A binder for the bacterial twitching motility protein PilT had to solve two chemical problems at once. The site offered a greasy patch of phenylalanine and aliphatic side chains, mostly on helices, bordered by acidic and polar groups. Covering such a patch releases ordered water, but any charge buried along with it needs a new partner.

The target sequence was: MILADSSIWIDFFKDTNNEKVDALVEYLSRERVISADLVVTEVLQGFRKDSDFLTAVDIFNSIPCHSVLGKEIALKSAENFRSLRKKGITIRKTADMILPTYCIENNIPLLQNDRDFEMIASELDLILL

The starting design, a 71-residue minibinder with two helices, was: SMTAEEYKKIAEELFKEAEELEEKVKELREKAAESPSEELKREISQLAIQAYILKLYARRLLRVAEEMEKQ

Nothing here was measured, and every structure and outcome came from computational prediction. The binder's second helix lay across the target's Phe12, Phe13, Val25, Leu28 and Ile59, while binder arginines paired with the surrounding carboxylates. Below, changed residues always belong to the binder and the partners they touched to the target.

The first mutant combined R42Q, Y52F, R59N and M68I. Arg42 had paired with Glu31 and Arg59 with Asp15, Tyr52 had rested on Phe12, Phe13, Thr55 and Ile59, and Met68 had no steady partner. In the model, binding appeared essentially unaffected, and the start remained the running best. Phe52 kept the hydrophobic contacts, Asn59 hydrogen-bonded to Asp15, and the links to Thr55 and Glu31 lapsed. New contacts near the target's Asp58 and Asn61 may have offset the losses.

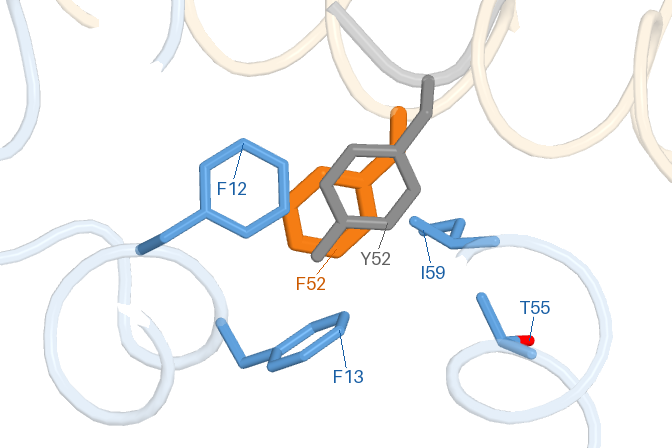
Y52F beside Phe12, Phe13, Thr55 and Ile59, with the old side chain gray, the new one orange and target residues blue. Only one of the repeated predictions is pictured each time, with dashes for its possible hydrogen bonds; the text goes by what most predictions agree on, which may be fewer bonds.

Q46N, I49L, Y52Q and R59Y came next. Besides Tyr52 and Arg59, they replaced Gln46, which hydrogen-bonded to Glu31, and Ile49, which lay against Leu28, Ile59 and Ser62. According to the prediction, this mutant bound far worse than the running best. No reliable arrangement emerged, perhaps partly because a polar glutamine was a poor cover for phenylalanines.

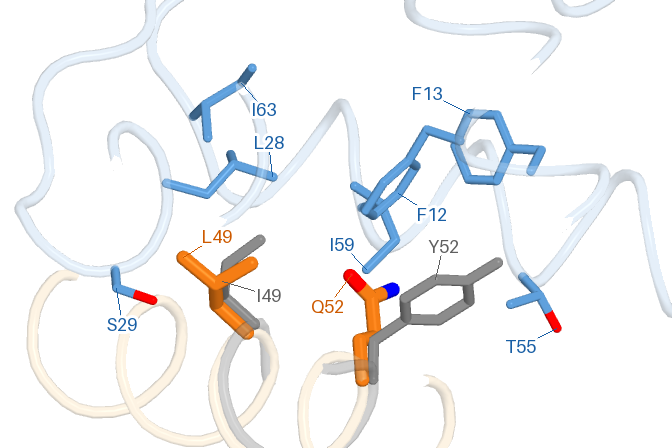
Y52Q and I49L, laid onto the earlier pose, near Phe12, Phe13, Leu28 and Ile59.

R60Y alone replaced the arginine that formed a salt bridge with Asp22. The predicted result was that binding deteriorated sharply. The binder could no longer be placed with confidence, which suggested that the target's Asp22 needed a positive partner.

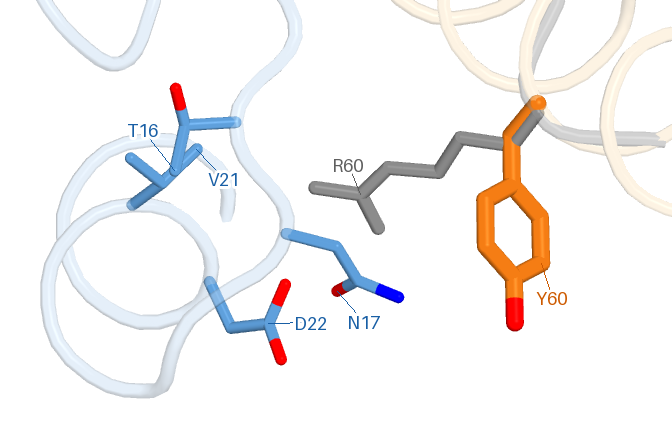
R60Y, laid onto the earlier pose, near Asn17, Val21 and Asp22.

A48P, L56A and R60V altered Ala48, which grazed Asp58, Ile59 and Ser62, Leu56, which touched Phe12, and again Arg60. They left the modelled hold on the target far looser, with no dependable pose. Each was suspect, since proline disrupts helices, alanine covers little surface and valine carries no charge.

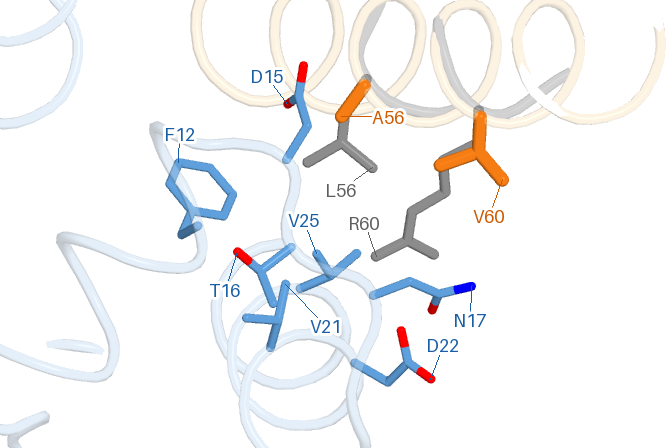
R60V and L56A, laid onto the earlier pose, near Phe12, Asp22 and Val25.

I49M, Y52R, L56M and R59K changed the residues covering the greasy patch, along with a partner of Asp15. It seemed from the prediction that affinity fell greatly. The complex was too uncertain to read, although a charged arginine among phenylalanines was a plausible burden.

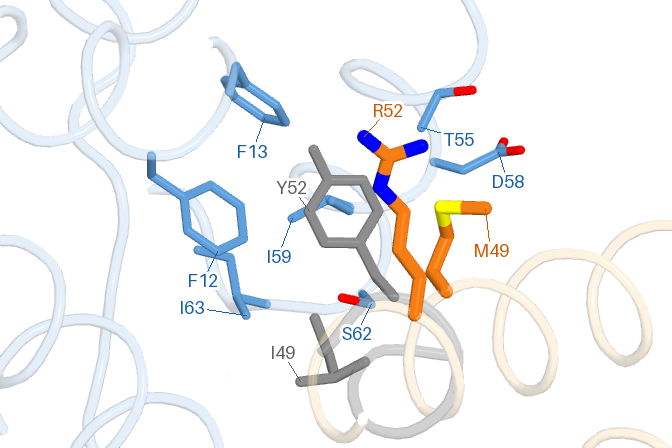
Y52R and I49M near Phe12, Phe13, Ile59 and Ser62.

E19K, E23K and E67K reversed charges that had no steady target contact, while I49L reshaped the side chain on Leu28, Ile59 and Ser62. The modelled effect was to impair binding. Leu49 kept Ile59 and Ser62 but missed Leu28, and the binder lost its contacts with Glu31 and Val25 through Gln46 and Ile53, despite gains elsewhere. No single change could be blamed.

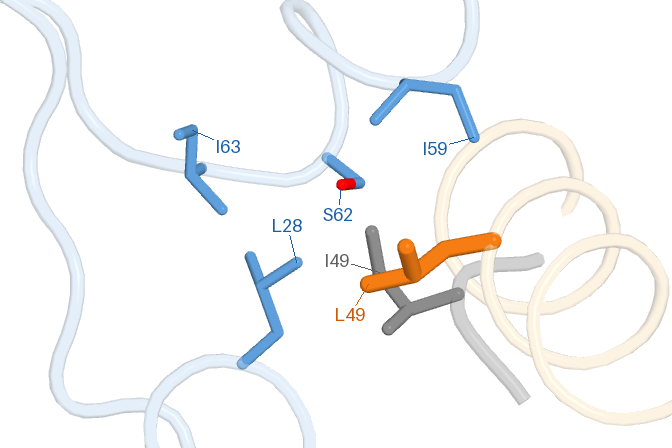
I49L near Leu28, Ile59 and Ser62.

S45A removed only a hydroxyl, from a serine lying against Ser62. The mutant was predicted to bind far worse than the running best. Ala45 still touched Ser62, and the contacts did not explain the drop.

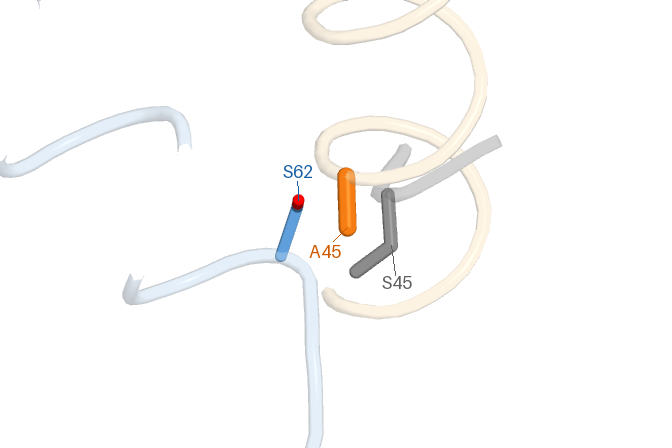
S45A beside Ser62.

R42K, Q46S and R59E changed the partners of Glu31 and an arginine paired with Asp15. The computed verdict was that binding deteriorated badly. No trustworthy pose remained, and repulsion between the new glutamate and the target's Asp15 may have contributed.

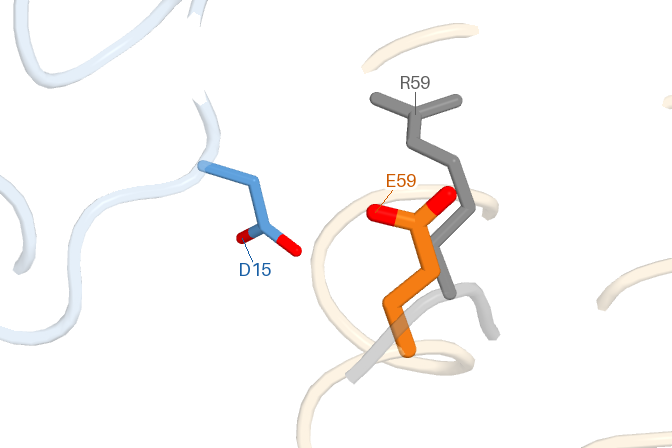
R59E beside Asp15.

Y57R replaced a tyrosine that only brushed Val25. It left the predicted hold looser than that of the running best, still the starting design. Arg57 skimmed Val25 and Ser29 without forming a salt bridge, while the binder's Gln46 left Glu31 and its Ile53 left Val25. In this setting the added charge apparently earned little.

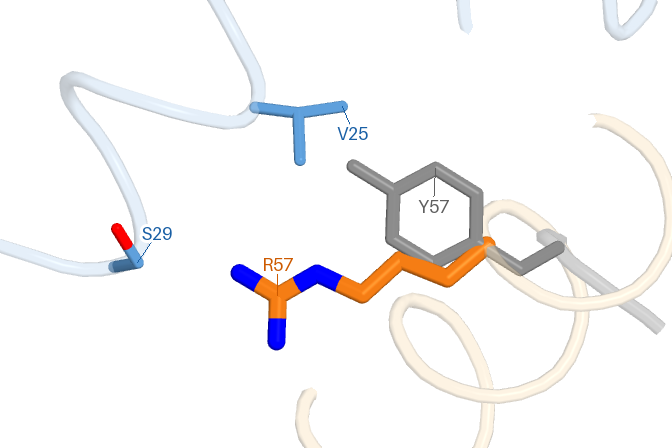
Y57R near Val25 and Ser29.

Y57G, R59M and R63I removed that tyrosine and both arginines on Asp15, of which Arg63 had also bonded to its backbone. Predicted affinity came out far lower, with no settled binding mode. The target's Asp15 had lost its polar partners, and glycine may also have loosened the helix.

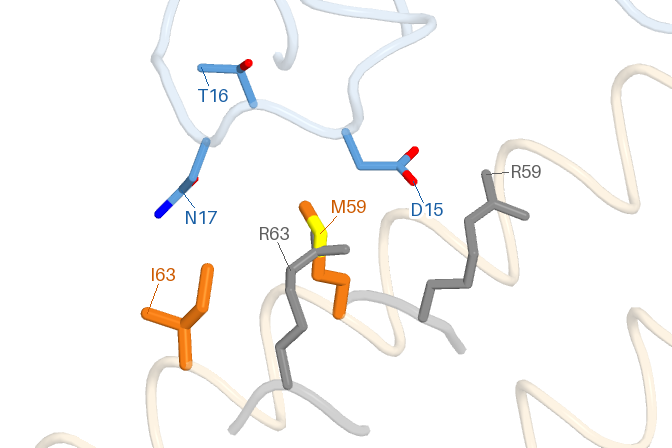
R59M and R63I near Asp15, Thr16 and Asn17.

R42L, Q46I and R59V put hydrocarbon in place of groups bonded to Glu31 and Asp15, while Y52F trimmed the ring on the greasy patch. As modelled, the set severely impaired binding and gave no credible pose. Since Y52F had been tolerated in the first mutant, the greasy side chains facing carboxylates were the likelier cause.

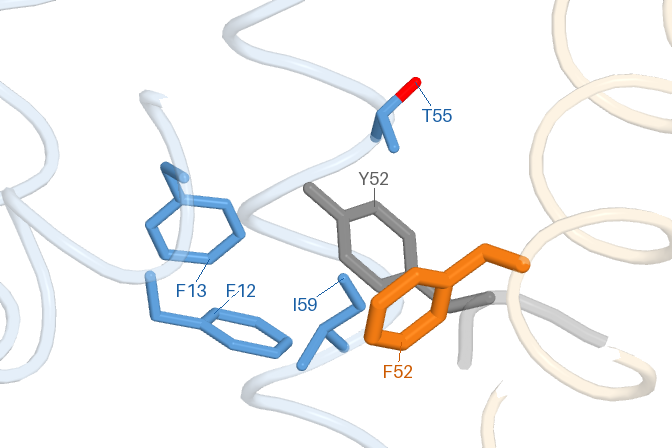
Y52F near Phe12, Phe13, Thr55 and Ile59.

A48Q enlarged the alanine near Asp58, Ile59 and Ser62, while R59F and R60H replaced arginines paired with Asp15 and Asp22. By the prediction, this mutant bound far worse than the running best. Its placement was unreliable, possibly because phenylalanine and a mostly neutral histidine could not sustain the salt bridges.

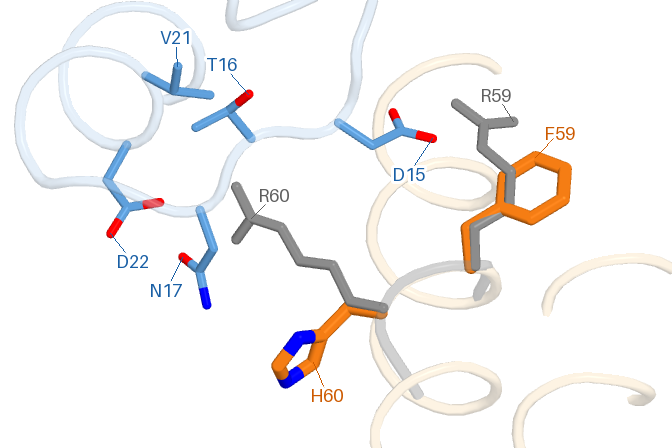
R60H and R59F, laid onto the earlier pose, near Asp15 and Asp22.

L21K, S45A, I49L and Y52F joined a change at a position with no steady contact to changes facing Ser62, Leu28, Ile59 and the phenylalanines. The predicted result was that binding improved, and this mutant became the running best. Ala45 touched Asn61 and Ser62, Leu49 lay on Ile59 and Ser62, and Phe52 covered Phe12, Phe13 and Ile59. The binder's Arg60 also reached Asp15, while its Gln46 released Glu31. The altered side chains may have seated the helix better together, but the credit could not be divided, and S45A alone had fared very poorly.

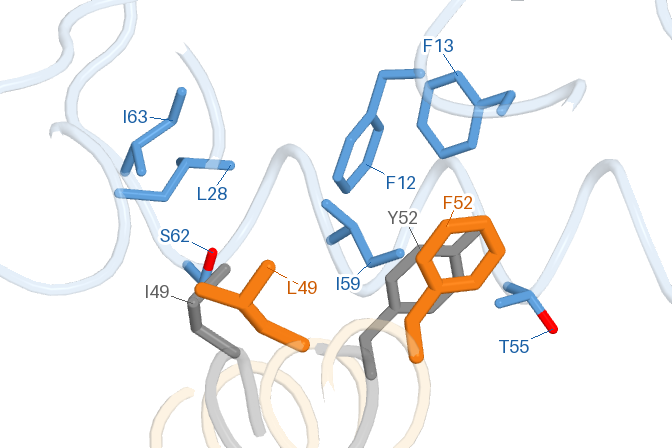
Y52F and I49L near Phe12, Phe13, Leu28, Ile59 and Ser62.

On that new background came R59N, R60K and V64I. Arg59 had paired with Asp15, Arg60 with both Asp15 and Asp22, and Val64 had no steady partner. The changes left the computed hold tighter, and all were carried forward. Asn59 hydrogen-bonded to Asp15, Lys60 kept the bridge to Asp22, and the binder's Arg63 gained contact with Asn17. Smaller side chains may have eased crowding at the target's loop while keeping both acids paired, though no change was tested alone.

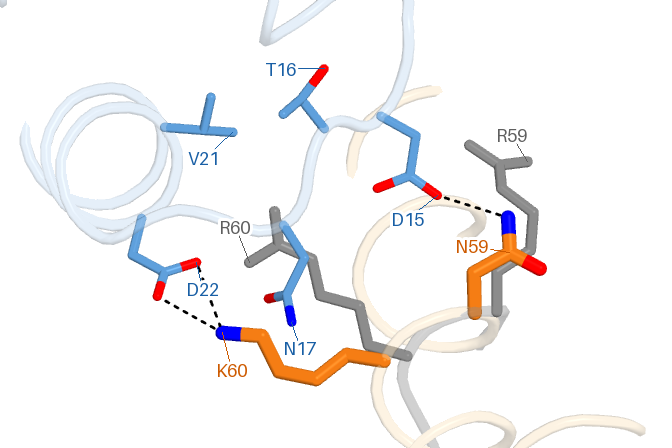
R60K and R59N near Asp15, Asn17 and Asp22.

K41S, A45R and F52W replaced a lysine grazing Asn61, the alanine on Asn61 and Ser62, and the central ring on Phe12, Phe13 and Ile59. Affinity seemed far lower in the model. Arg45 and Trp52 gained hydrogen bonds to the backbones of Asn61 and Phe12, respectively, but the binder's Ile44 lost Asp58 and its Leu49 lost Ser62. The extra bulk may have propped the helix away.

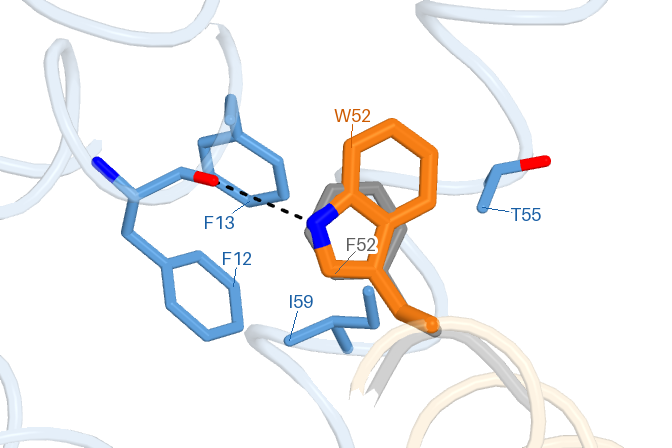
F52W near Phe12, Phe13, Thr55 and Ile59.

Y57R was then tried on the current running best, where Tyr57 had no steady target contact. As modelled, it enhanced binding, and it was kept. Arg57 now formed a salt bridge with Glu26 and a hydrogen bond with Ser29, and the binder's Leu49 reached Leu28. The intervening changes had presumably positioned the helix so that this arginine could find partners it had missed before.

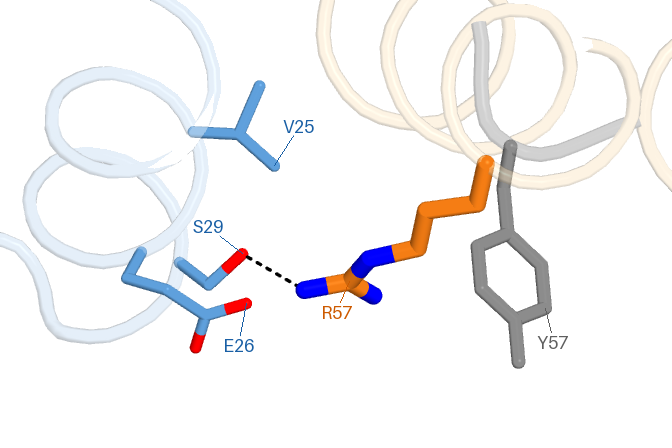
Y57R near Val25, Glu26 and Ser29.

R29H, F52L and R57Y altered the first helix's salt bridge to Asp58, the ring on the greasy patch, and the new link to Glu26 and Ser29. This mutant was predicted to bind far worse than the running best. His29 made only a hydrogen bond to Asp58, and Tyr57 found no steady partner. Leu52 kept the ring's neighbors, but the binder's Leu49 lost Leu28 and Ile59, so both charge pairing and packing probably suffered.

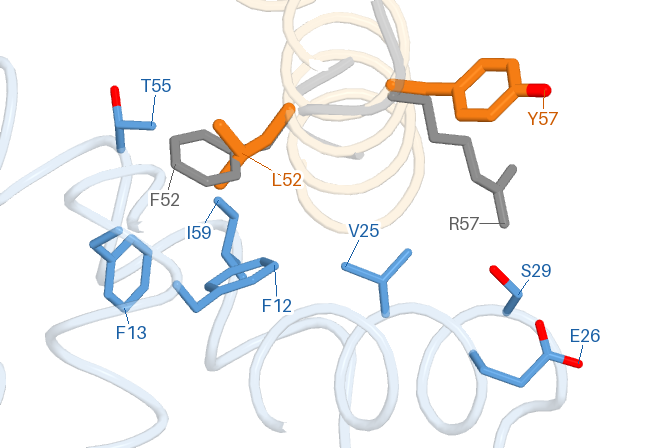
F52L and R57Y near Phe12, Phe13, Glu26, Ser29 and Ile59.

A48N, L49D, L56F and R57D changed the alanine near Asp58, the leucine on Leu28, Ile59 and Ser62, the leucine on Phe12 and Asp15, and the arginine on Glu26. The computed verdict was a steep deterioration in binding, with no convincing pose. Aspartate was probably unwelcome both in the greasy patch and opposite the target's Glu26.

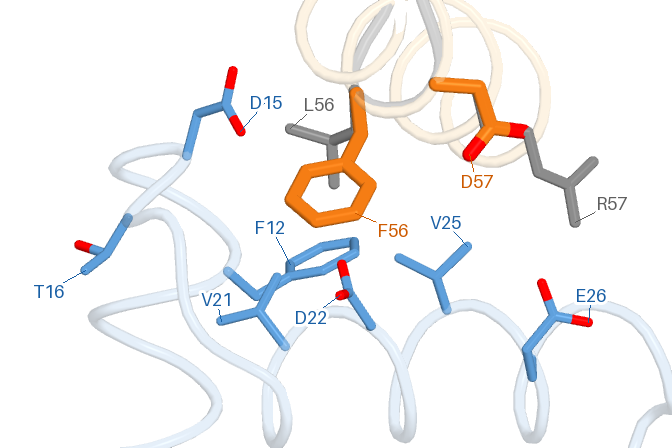
L56F and R57D, laid onto the earlier pose, near Phe12, Asp15 and Glu26.

I44V, R57Q, K60R and R63V replaced an isoleucine brushing Asp58 and the cations paired with Glu26, Asp22 and Asp15. They left the predicted hold far looser. Arg60 engaged Asp15, Thr16, Asn17 and Asp22, but Gln57 merely skimmed Val25 and Val63 had no steady partner. One well-connected arginine apparently could not replace charges spread along the rim.

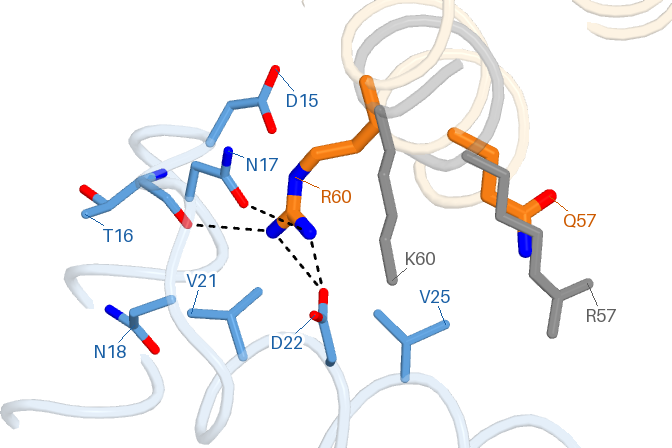
K60R and R57Q near Asp15, Asn17, Asp22 and Val25.

The best design overall carried L21K, S45A, I49L, Y52F, Y57R, R59N, R60K and V64I. It was predicted to bind far better than the start, with a confidently modelled interface.

Its sequence was: SMTAEEYKKIAEELFKEAEEKEEKVKELREKAAESPSEELKREIAQLALQAFILKLRANKLLRIAEEMEKQ

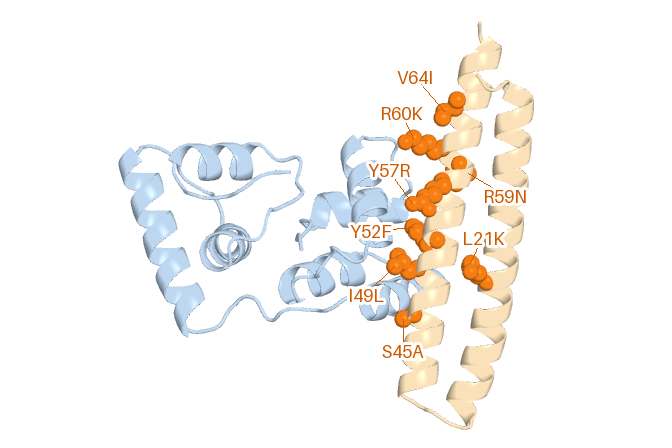
The final complex, with the target pale blue, the binder pale orange and the side chains that differ from the start as orange spheres.

The predictions favored a hydrophobic center of moderate bulk: binder Phe52 on the target's Phe12, Phe13 and Ile59, Leu49 on Leu28 and Ile59, Ile53 on Val25, and Leu56 on Phe12. Around it they favored a cation for each target acid, with Arg29 on Asp58, Arg57 on Glu26, Lys60 on Asp22 and Arg63 on Asp15, supported by a hydrogen bond from Asn59. A steady contact with the target's Glu31 was dispensable. The predictions disfavored mutants with polar or charged groups in the center, extra bulk at binder positions 45 and 52, or acidic or greasy side chains facing the target's carboxylates. Ala45 and Arg57 were favored only in combination with other changes, as each had lowered predicted binding when placed alone on the starting design.